The target was a DUF4325 domain-containing protein from Pseudomonadota, possibly represented here by just one domain. Its site combined a helical surface with neighbouring strand and loop residues, and the binder was a nanobody (VHH).

Target sequence: MSNKVICIAKNYSDTPAGRYYSDGSFSGERFREEFLYPALKDNEHVEINLDGTLGLGSSFLEEAFGGLIREKGMCLDDIKMKLEIISQRAVYKNRIWEYLEEAQLEKDR

Starting nanobody: QLQLVESGGGLVQAGGSMRLSCAASRNIEGFLVGWHRQAPGKQRELVAKIFRKLTLYADSVKGRFTISRDNTKNTVYLQMNSLKVEDTAVYYCAAIDFAENKKYWGQGTQVTVSS

Modelled complex:
Amino acid sequence: MSNKVICIAKNYSDTPAGRYYSDGSFSGERFREEFLYPALKDNEHVEINLDGTLGLGSSFLEEAFGGLIREKGMCLDDIKMKLEIISQRAVYKNRIWEYLEEAQLEKDR
Amino acid sequence: QLQLVESGGGLVQAGGSMRLSCAASRNIEGFLVGWHRQAPGKQRELVAKIFRKLTLYADSVKGRFTISRDNTKNTVYLQMNSLKVEDTAVYYCAAIDFAENKKYWGQGTQVTVSS
Repeated sequence: MSNKVICIAKNYSDTPAGRYYSDGSFSGERFREEFLYPALKDNEHVEINLDGTLGLGSSFLEEAFGGLIREKGMCLDDIKMKLEIISQRAVYKNRIWEYLEEAQLEKDR
Repeated sequence: QLQLVESGGGLVQAGGSMRLSCAASRNIEGFLVGWHRQAPGKQRELVAKIFRKLTLYADSVKGRFTISRDNTKNTVYLQMNSLKVEDTAVYYCAAIDFAENKKYWGQGTQVTVSS
């Protein structure tokens, strides 16, 4: 069984921000392309821990997670099989899953 | 709230078979349900999980274990064949409700495989 744990604050940035590579060094696009998608591709289970960040903006979260479907072509059911979000703040978990749901609905249009 | 109750564990000889049941207190259609196990002194590990038509198995149990669900009985099963002493553990059922983003655990059932 392959299992990967990524703590955003420790393994990426405690201040991630922005949507695209052009927005800064710790954007959602960069996190998705260099950390999140490779982990999901290479492992049977992936935990993303959000604790320790000084804040998580909507552009960062939507690009990192919604982009799994929009840009990388994953489907929501496969993401549900593989991805677990760890956060003391339920609002971030709920937003991530809402972004994933919305991306799937757009893909199905 | 959701309650999960595992049953079917016990003592079995190596090479034998056993079926575990995870009975849920309400409808779990649409939930991701998994079996985990924990041997003494070891960390809890995933054994198998099921979501809709998708299944996934740990490498150590592929070909020997089968996870299935019966939504009319709100029950998920783990059929364990060709059991090895290394399969001895407490087996736990876990379920994820994506509508509420909550994870639930059962209390576990002991499986002991004797040589």

Nothing was measured experimentally: all structures and binding effects were predicted by computation. Residues are numbered sequentially along each chain, not by an antibody scheme.

The target's helices contributed Asp77, Asp78, Lys80, Met81, Lys82, Lys93, Asn94 and Trp97 to the site. His45 and Glu84 lay in strands, and Met1 and Glu44 in loops. Each swap was made on the working design, the best one so far, and judged against it, beginning with the starting nanobody.

## Design 1: p.Phe98Glu

Phe98 in the binder's CDR3 rested against target Lys80 and Trp97. The predicted effect of glutamate was strongly negative, and the complex could not be modelled reliably. A possible charge pair with Lys80 apparently could not replace the packing of an aromatic ring.

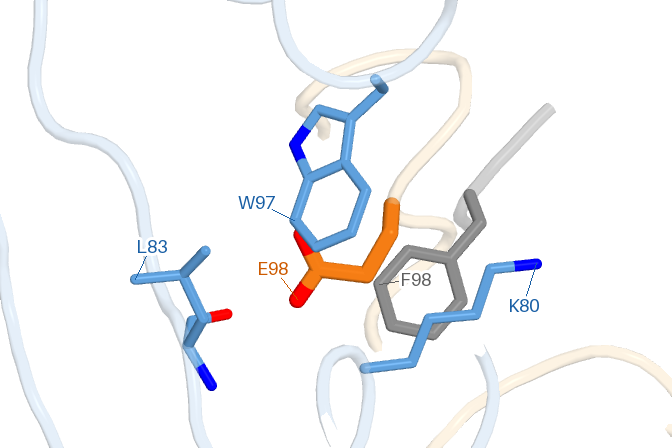
The p.Phe98Glu variant laid onto the earlier pose, with the old side chain gray, the new one orange, and target Lys80, Leu83 and Trp97 blue. Throughout, dashed lines are the polar contacts of just the one model drawn; the discussion ignores those that don't recur across predictions.

## Design 2: p.Leu54Met

Leu54 in CDR2 lay against target Asp77 and Met81. With methionine there, the nanobody ranked far better and became the working design. Met54 touched the same residues, so the contacts alone did not explain the gain; a flexible, unbranched chain may have fitted that surface more closely.

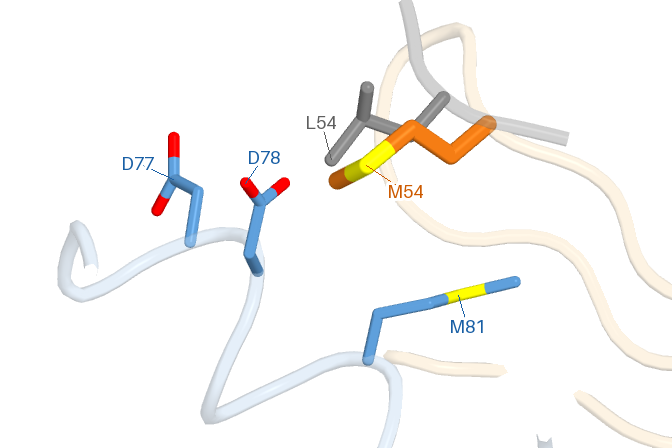
The p.Leu54Met swap beside target Asp77, Asp78 and Met81.

## Design 3: p.Thr55Ile

The next CDR2 residue, Thr55, only grazed target Met81. Isoleucine was predicted to be neutral and was not kept. It made equally little contact, which suggested that the added hydrophobic surface had little to bury itself against.

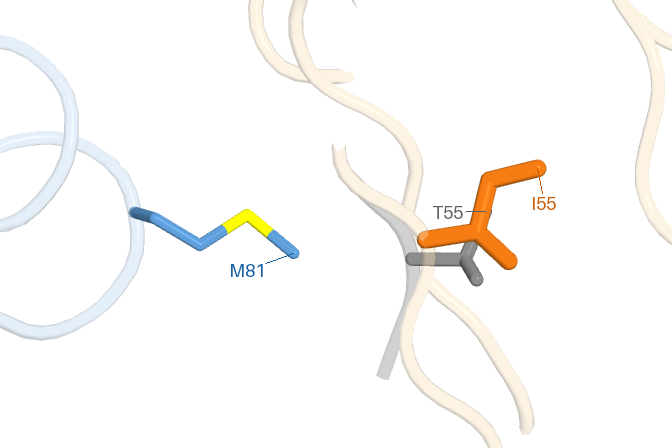
The p.Thr55Ile swap with target Met81.

## Design 4: p.Phe51Tyr

The ring of CDR2 Phe51 covered target Asp77, Lys80 and Met81. Adding a hydroxyl left the ranking about the same, so phenylalanine stayed. Tyr51 preserved the packing and formed a hydrogen bond to Asp77, which perhaps only repaid the cost of taking those polar groups out of water.

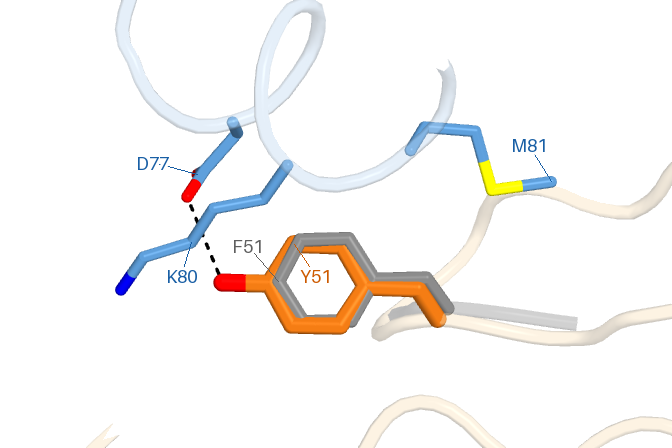
Target Asp77, Lys80 and Met81 around the p.Phe51Tyr swap.

## Design 5: p.Leu32Glu

From CDR1, Leu32 made a hydrophobic contact with target Met81. The swap was predicted to be strongly deleterious, and no dependable binding arrangement emerged. A carboxylate was probably costly to bury beside a methionine, which cannot balance its charge.

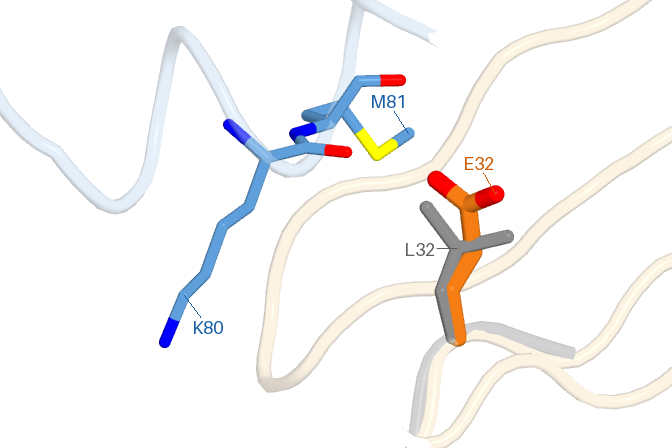
The p.Leu32Glu variant overlaid on the earlier pose, near target Lys80 and Met81.

## Design 6: p.Lys49Asn

Lys49 in CDR2 hydrogen-bonded to target His45 and the backbone of Met81, while also packing against that methionine. The asparagine design ranked far worse, and its placement on the target was uncertain. Asparagine can donate hydrogen bonds, but it likely lacked the reach and charge to stand in for lysine.

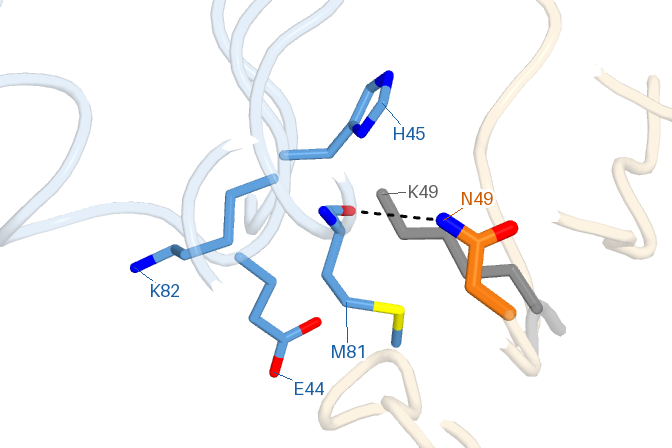
The p.Lys49Asn swap with target Glu44, His45, Met81 and Lys82.

## Design 7: p.Arg52Trp

Arg52 in CDR2 leaned on target Asp77 and formed a salt bridge with it, although the target's like-charged Lys80 was nearby. Tryptophan had a negative predicted effect. It scarcely reached Asp77, while binder Ala58 picked up a contact with target Met1. The salt bridge and packing seemed worth more than any relief from repulsion, and Arg52 was retained.

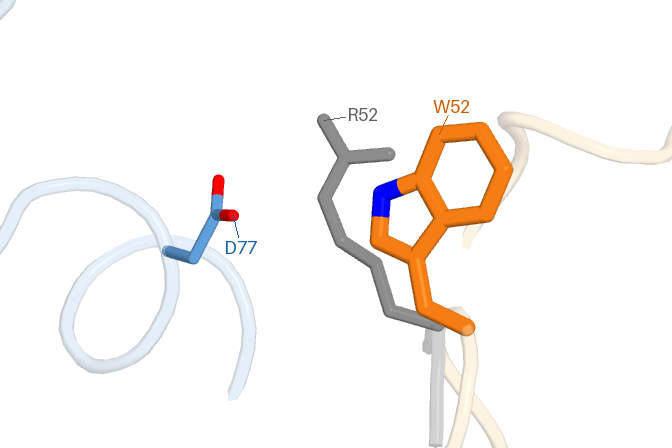
The p.Arg52Trp swap next to target Asp77.

## Design 8: p.Tyr57Lys

Tyr57 in CDR2 had only a glancing contact with target Glu44. The lysine design ranked about level with the working design and was set aside. Lys57 brushed target Met1 and formed no salt bridge with Glu44, consistent with a side chain at the margin of the interface.

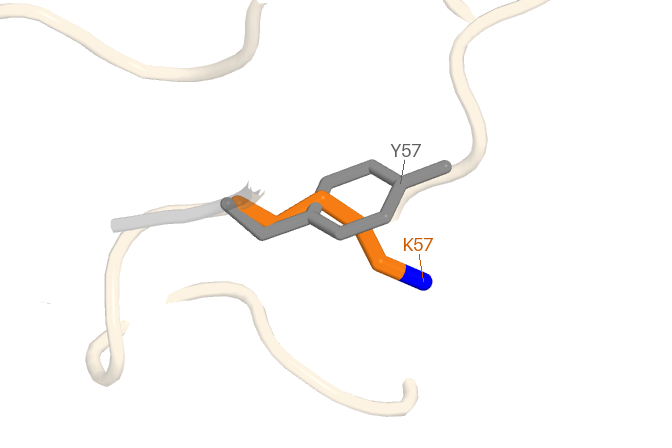
The p.Tyr57Lys swap, with no target residue close enough to be drawn.

## Design 9: p.Met54Tyr

The methionine introduced into CDR2 sat against target Asp77 and Met81. Replacing it with tyrosine had a strongly negative predicted effect. Tyr54 still met Met81 but no longer packed against Asp77, possibly because a rigid ring could not follow the surface as methionine did.

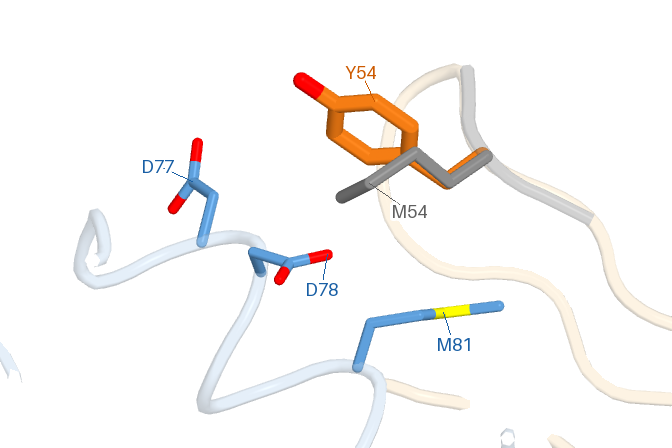
Target Asp77, Asp78 and Met81 beside the p.Met54Tyr swap.

## Design 10: p.Lys49Met

Binder Lys49, which linked target His45 and the Met81 backbone, was exchanged for an uncharged chain of similar length. The design ranked worse. The nanobody was modelled in a different pose, with Met49 against target Phe35, suggesting that the lysine's hydrogen bonds had helped set the original orientation.

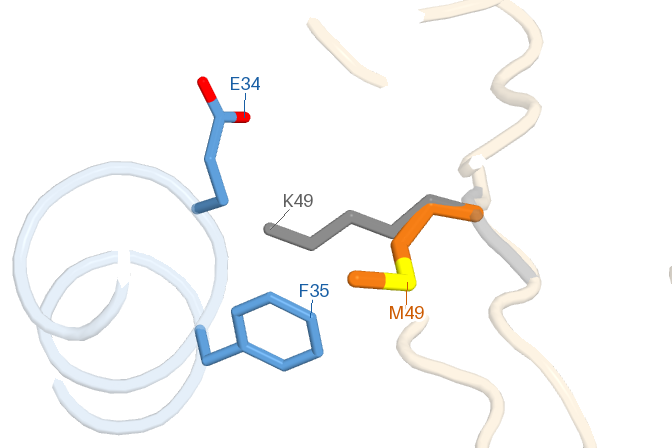
The p.Lys49Met swap near target Glu34 and Phe35, with the old binder laid onto the new pose.

## Design 11: p.Phe51Ile

A branched aliphatic chain replaced the binder ring that contacted target Asp77, Lys80 and Met81. This was predicted to be deleterious. Ile51 kept Asp77 and Lys80 but lost Met81.

Elsewhere, binder Met54, Leu56 and Asn101 gained contacts with target Asp78, Met81 and Lys93, respectively. Binder Leu56 left target Glu44, and hydrogen bonds were lost from Lys49 to target His45 and from framework Asp59 to the target's Met1 backbone. The ring may therefore have helped seat the wider interface.

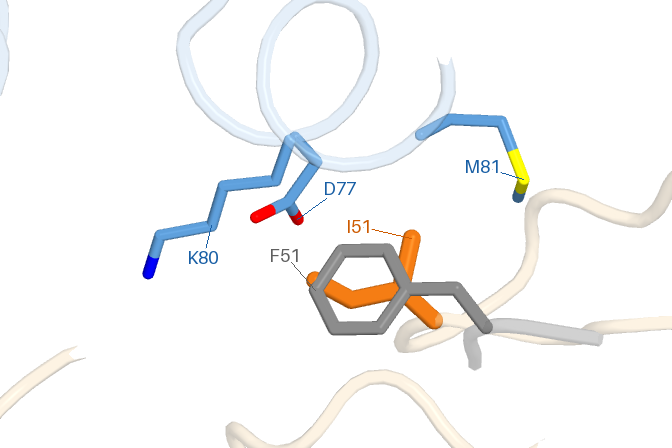
The p.Phe51Ile swap among target Asp77, Lys80 and Met81.

## Design 12: p.Phe51Gln

Binder Phe51, still lying across target Asp77, Lys80 and Met81, was next changed to glutamine. The result ranked far worse, with no trustworthy model of the complex. A flexible polar amide presumably could not supply the ring's broad nonpolar face.

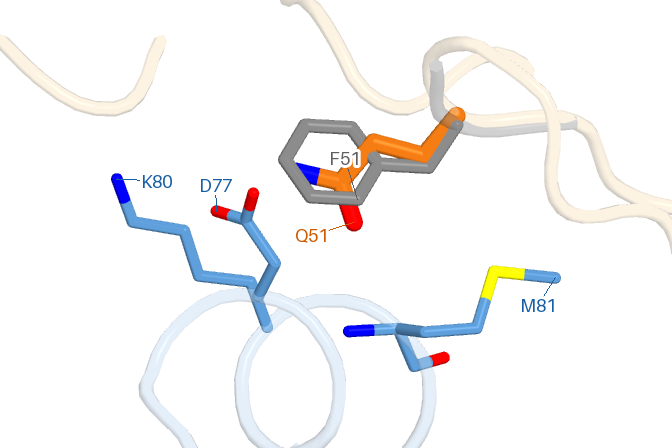
The p.Phe51Gln variant superimposed on the earlier pose, with target Asp77, Lys80 and Met81.

## Design 13: p.Lys49Leu

Leucine took the place of the CDR2 lysine that bonded to target His45 and the Met81 backbone. The predicted effect was strongly negative, and the nanobody could not be placed with confidence. Leucine's side chain forms no hydrogen bonds, and hydrophobic contact alone appeared insufficient here.

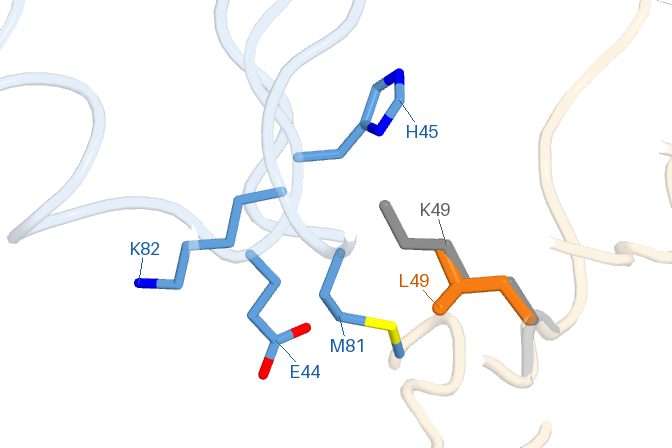
The p.Lys49Leu variant laid onto the earlier pose, near target Glu44, His45, Met81 and Lys82.

## Design 14: p.Leu56Ala

Leu56 in CDR2 packed against target Glu44. Alanine was predicted to be strongly beneficial and joined Met54 in the working design. Ala56 and binder Lys49 both now touched target Met1, and binder Tyr57 formed a backbone-to-backbone hydrogen bond with it. Removing bulk probably let the target's N-terminus settle against CDR2.

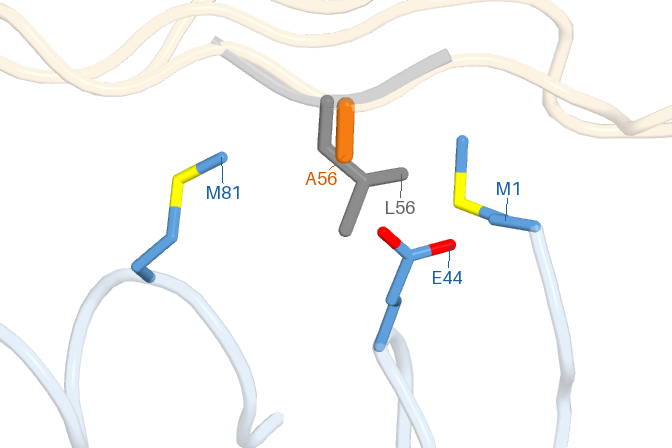
The p.Leu56Ala swap with target Met1, Glu44 and Met81.

## Design 15: p.Lys49Tyr

In the new working design, Lys49 lay against target Met1 and Met81 and hydrogen-bonded to His45 and the backbones of Glu44 and Met81. Tyrosine ranked far worse and gave no reliable pose. A bulky ring with one hydroxyl was likely unable to serve the partners gathered around the lysine's ammonium group.

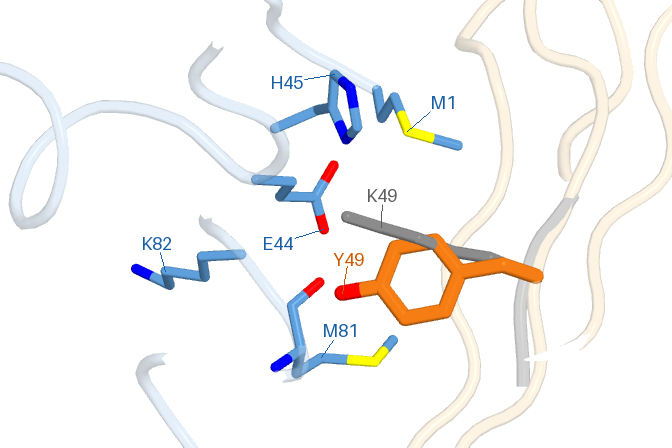
The p.Lys49Tyr variant overlaid on the earlier pose, among target Met1, Glu44, His45, Met81 and Lys82.

## Design 16: p.Met54Gly

This swap removed the CDR2 side chain that rested on target Asp77 and Met81. It was predicted to be strongly deleterious, and the binding geometry was left unresolved. Lost packing was a plausible cause, although glycine may also have loosened the loop.

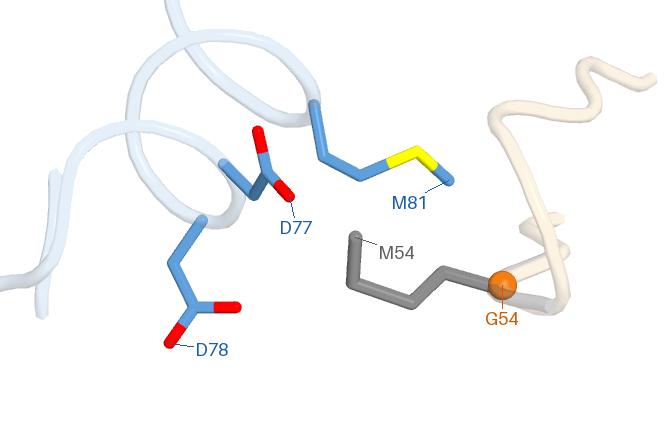
The p.Met54Gly variant placed on the earlier pose, beside target Asp77, Asp78 and Met81.

## Design 17: p.Lys49Met

Methionine was tried again, now with Ala56 present, in place of the binder lysine contacting target Met1, Glu44, His45 and Met81. The predicted effect was strongly negative. No convincing pose was found, supporting the inference that lysine's length was not enough without its charged, hydrogen-bonding tip.

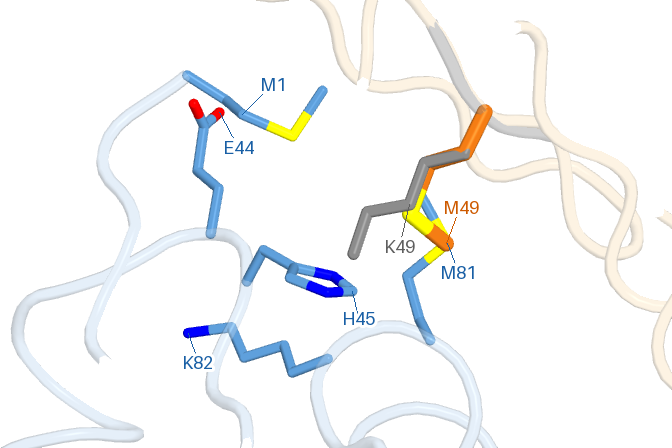
The p.Lys49Met variant superimposed on the earlier pose, with target Met1, Glu44, His45, Met81 and Lys82.

## Design 18: p.Asn101Trp

Asn101 in CDR3 hydrogen-bonded to target Asn94 and touched Trp97. The tryptophan design ranked worse and was not kept. Trp101 spread across target Glu84, Ile85, Lys93 and Trp97 but lost the bond to Asn94. Covering more of this partly charged surface apparently did not compensate for losing a specific polar contact.

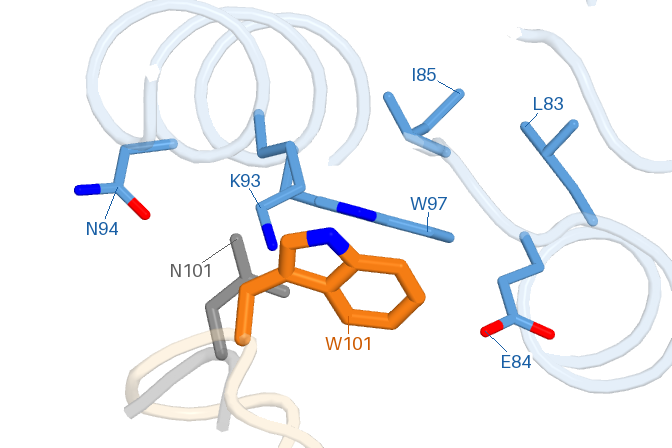
The p.Asn101Trp swap with target Leu83, Glu84, Ile85, Lys93, Asn94 and Trp97.

## The final design and what the predictions favored

The best design carried p.Leu54Met and p.Leu56Ala. It ranked far better than the starting nanobody, and its interface was predicted with confidence.

Final nanobody: QLQLVESGGGLVQAGGSMRLSCAASRNIEGFLVGWHRQAPGKQRELVAKIFRKMTAYADSVKGRFTISRDNTKNTVYLQMNSLKVEDTAVYYCAAIDFAENKKYWGQGTQVTVSS

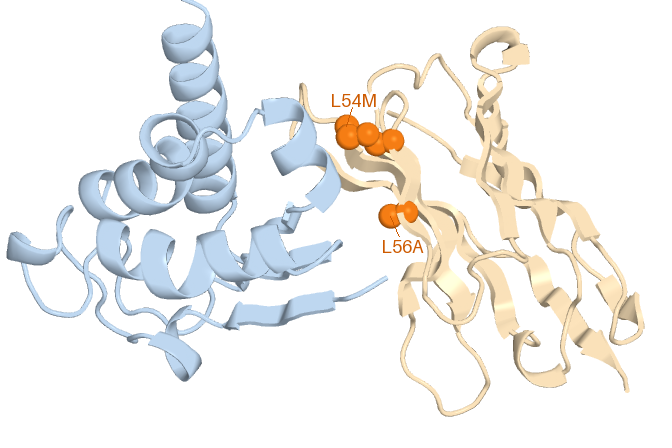
The final complex, with the target pale blue, the binder pale orange, and the side chains that differ from the start as orange spheres.

The predictions favored a nonpolar cluster around target Met81, built from binder Leu32, an aromatic ring at position 51 and methionine at 54. Phenylalanine and tyrosine served about equally at 51, whereas isoleucine ranked worse and glutamine far worse. At 54, methionine ranked far above leucine, tyrosine and glycine. Nearby, a small side chain was favored at 56, probably to leave room for target Met1.

Among the polar contacts, binder Lys49 was preferred to every replacement tried, likely because it could bond to target His45 and the surrounding backbone at once. The models also favored Arg52 opposite target Asp77 and, in CDR3, Asn101 beside target Asn94, with aromatic Phe98 against target Lys80 and Trp97. Salt bridges from binder Lys62 to target Glu44 and from binder Lys103 to target Glu84 persisted but were not tested.

The predictions argued against putting glutamate at the packing positions 32 and 98, and against trading the polar contacts at 49, 52 or 101 for hydrophobic bulk. The swaps tried at binder positions 55 and 57, whose side chains hardly reached the target, made little predicted difference.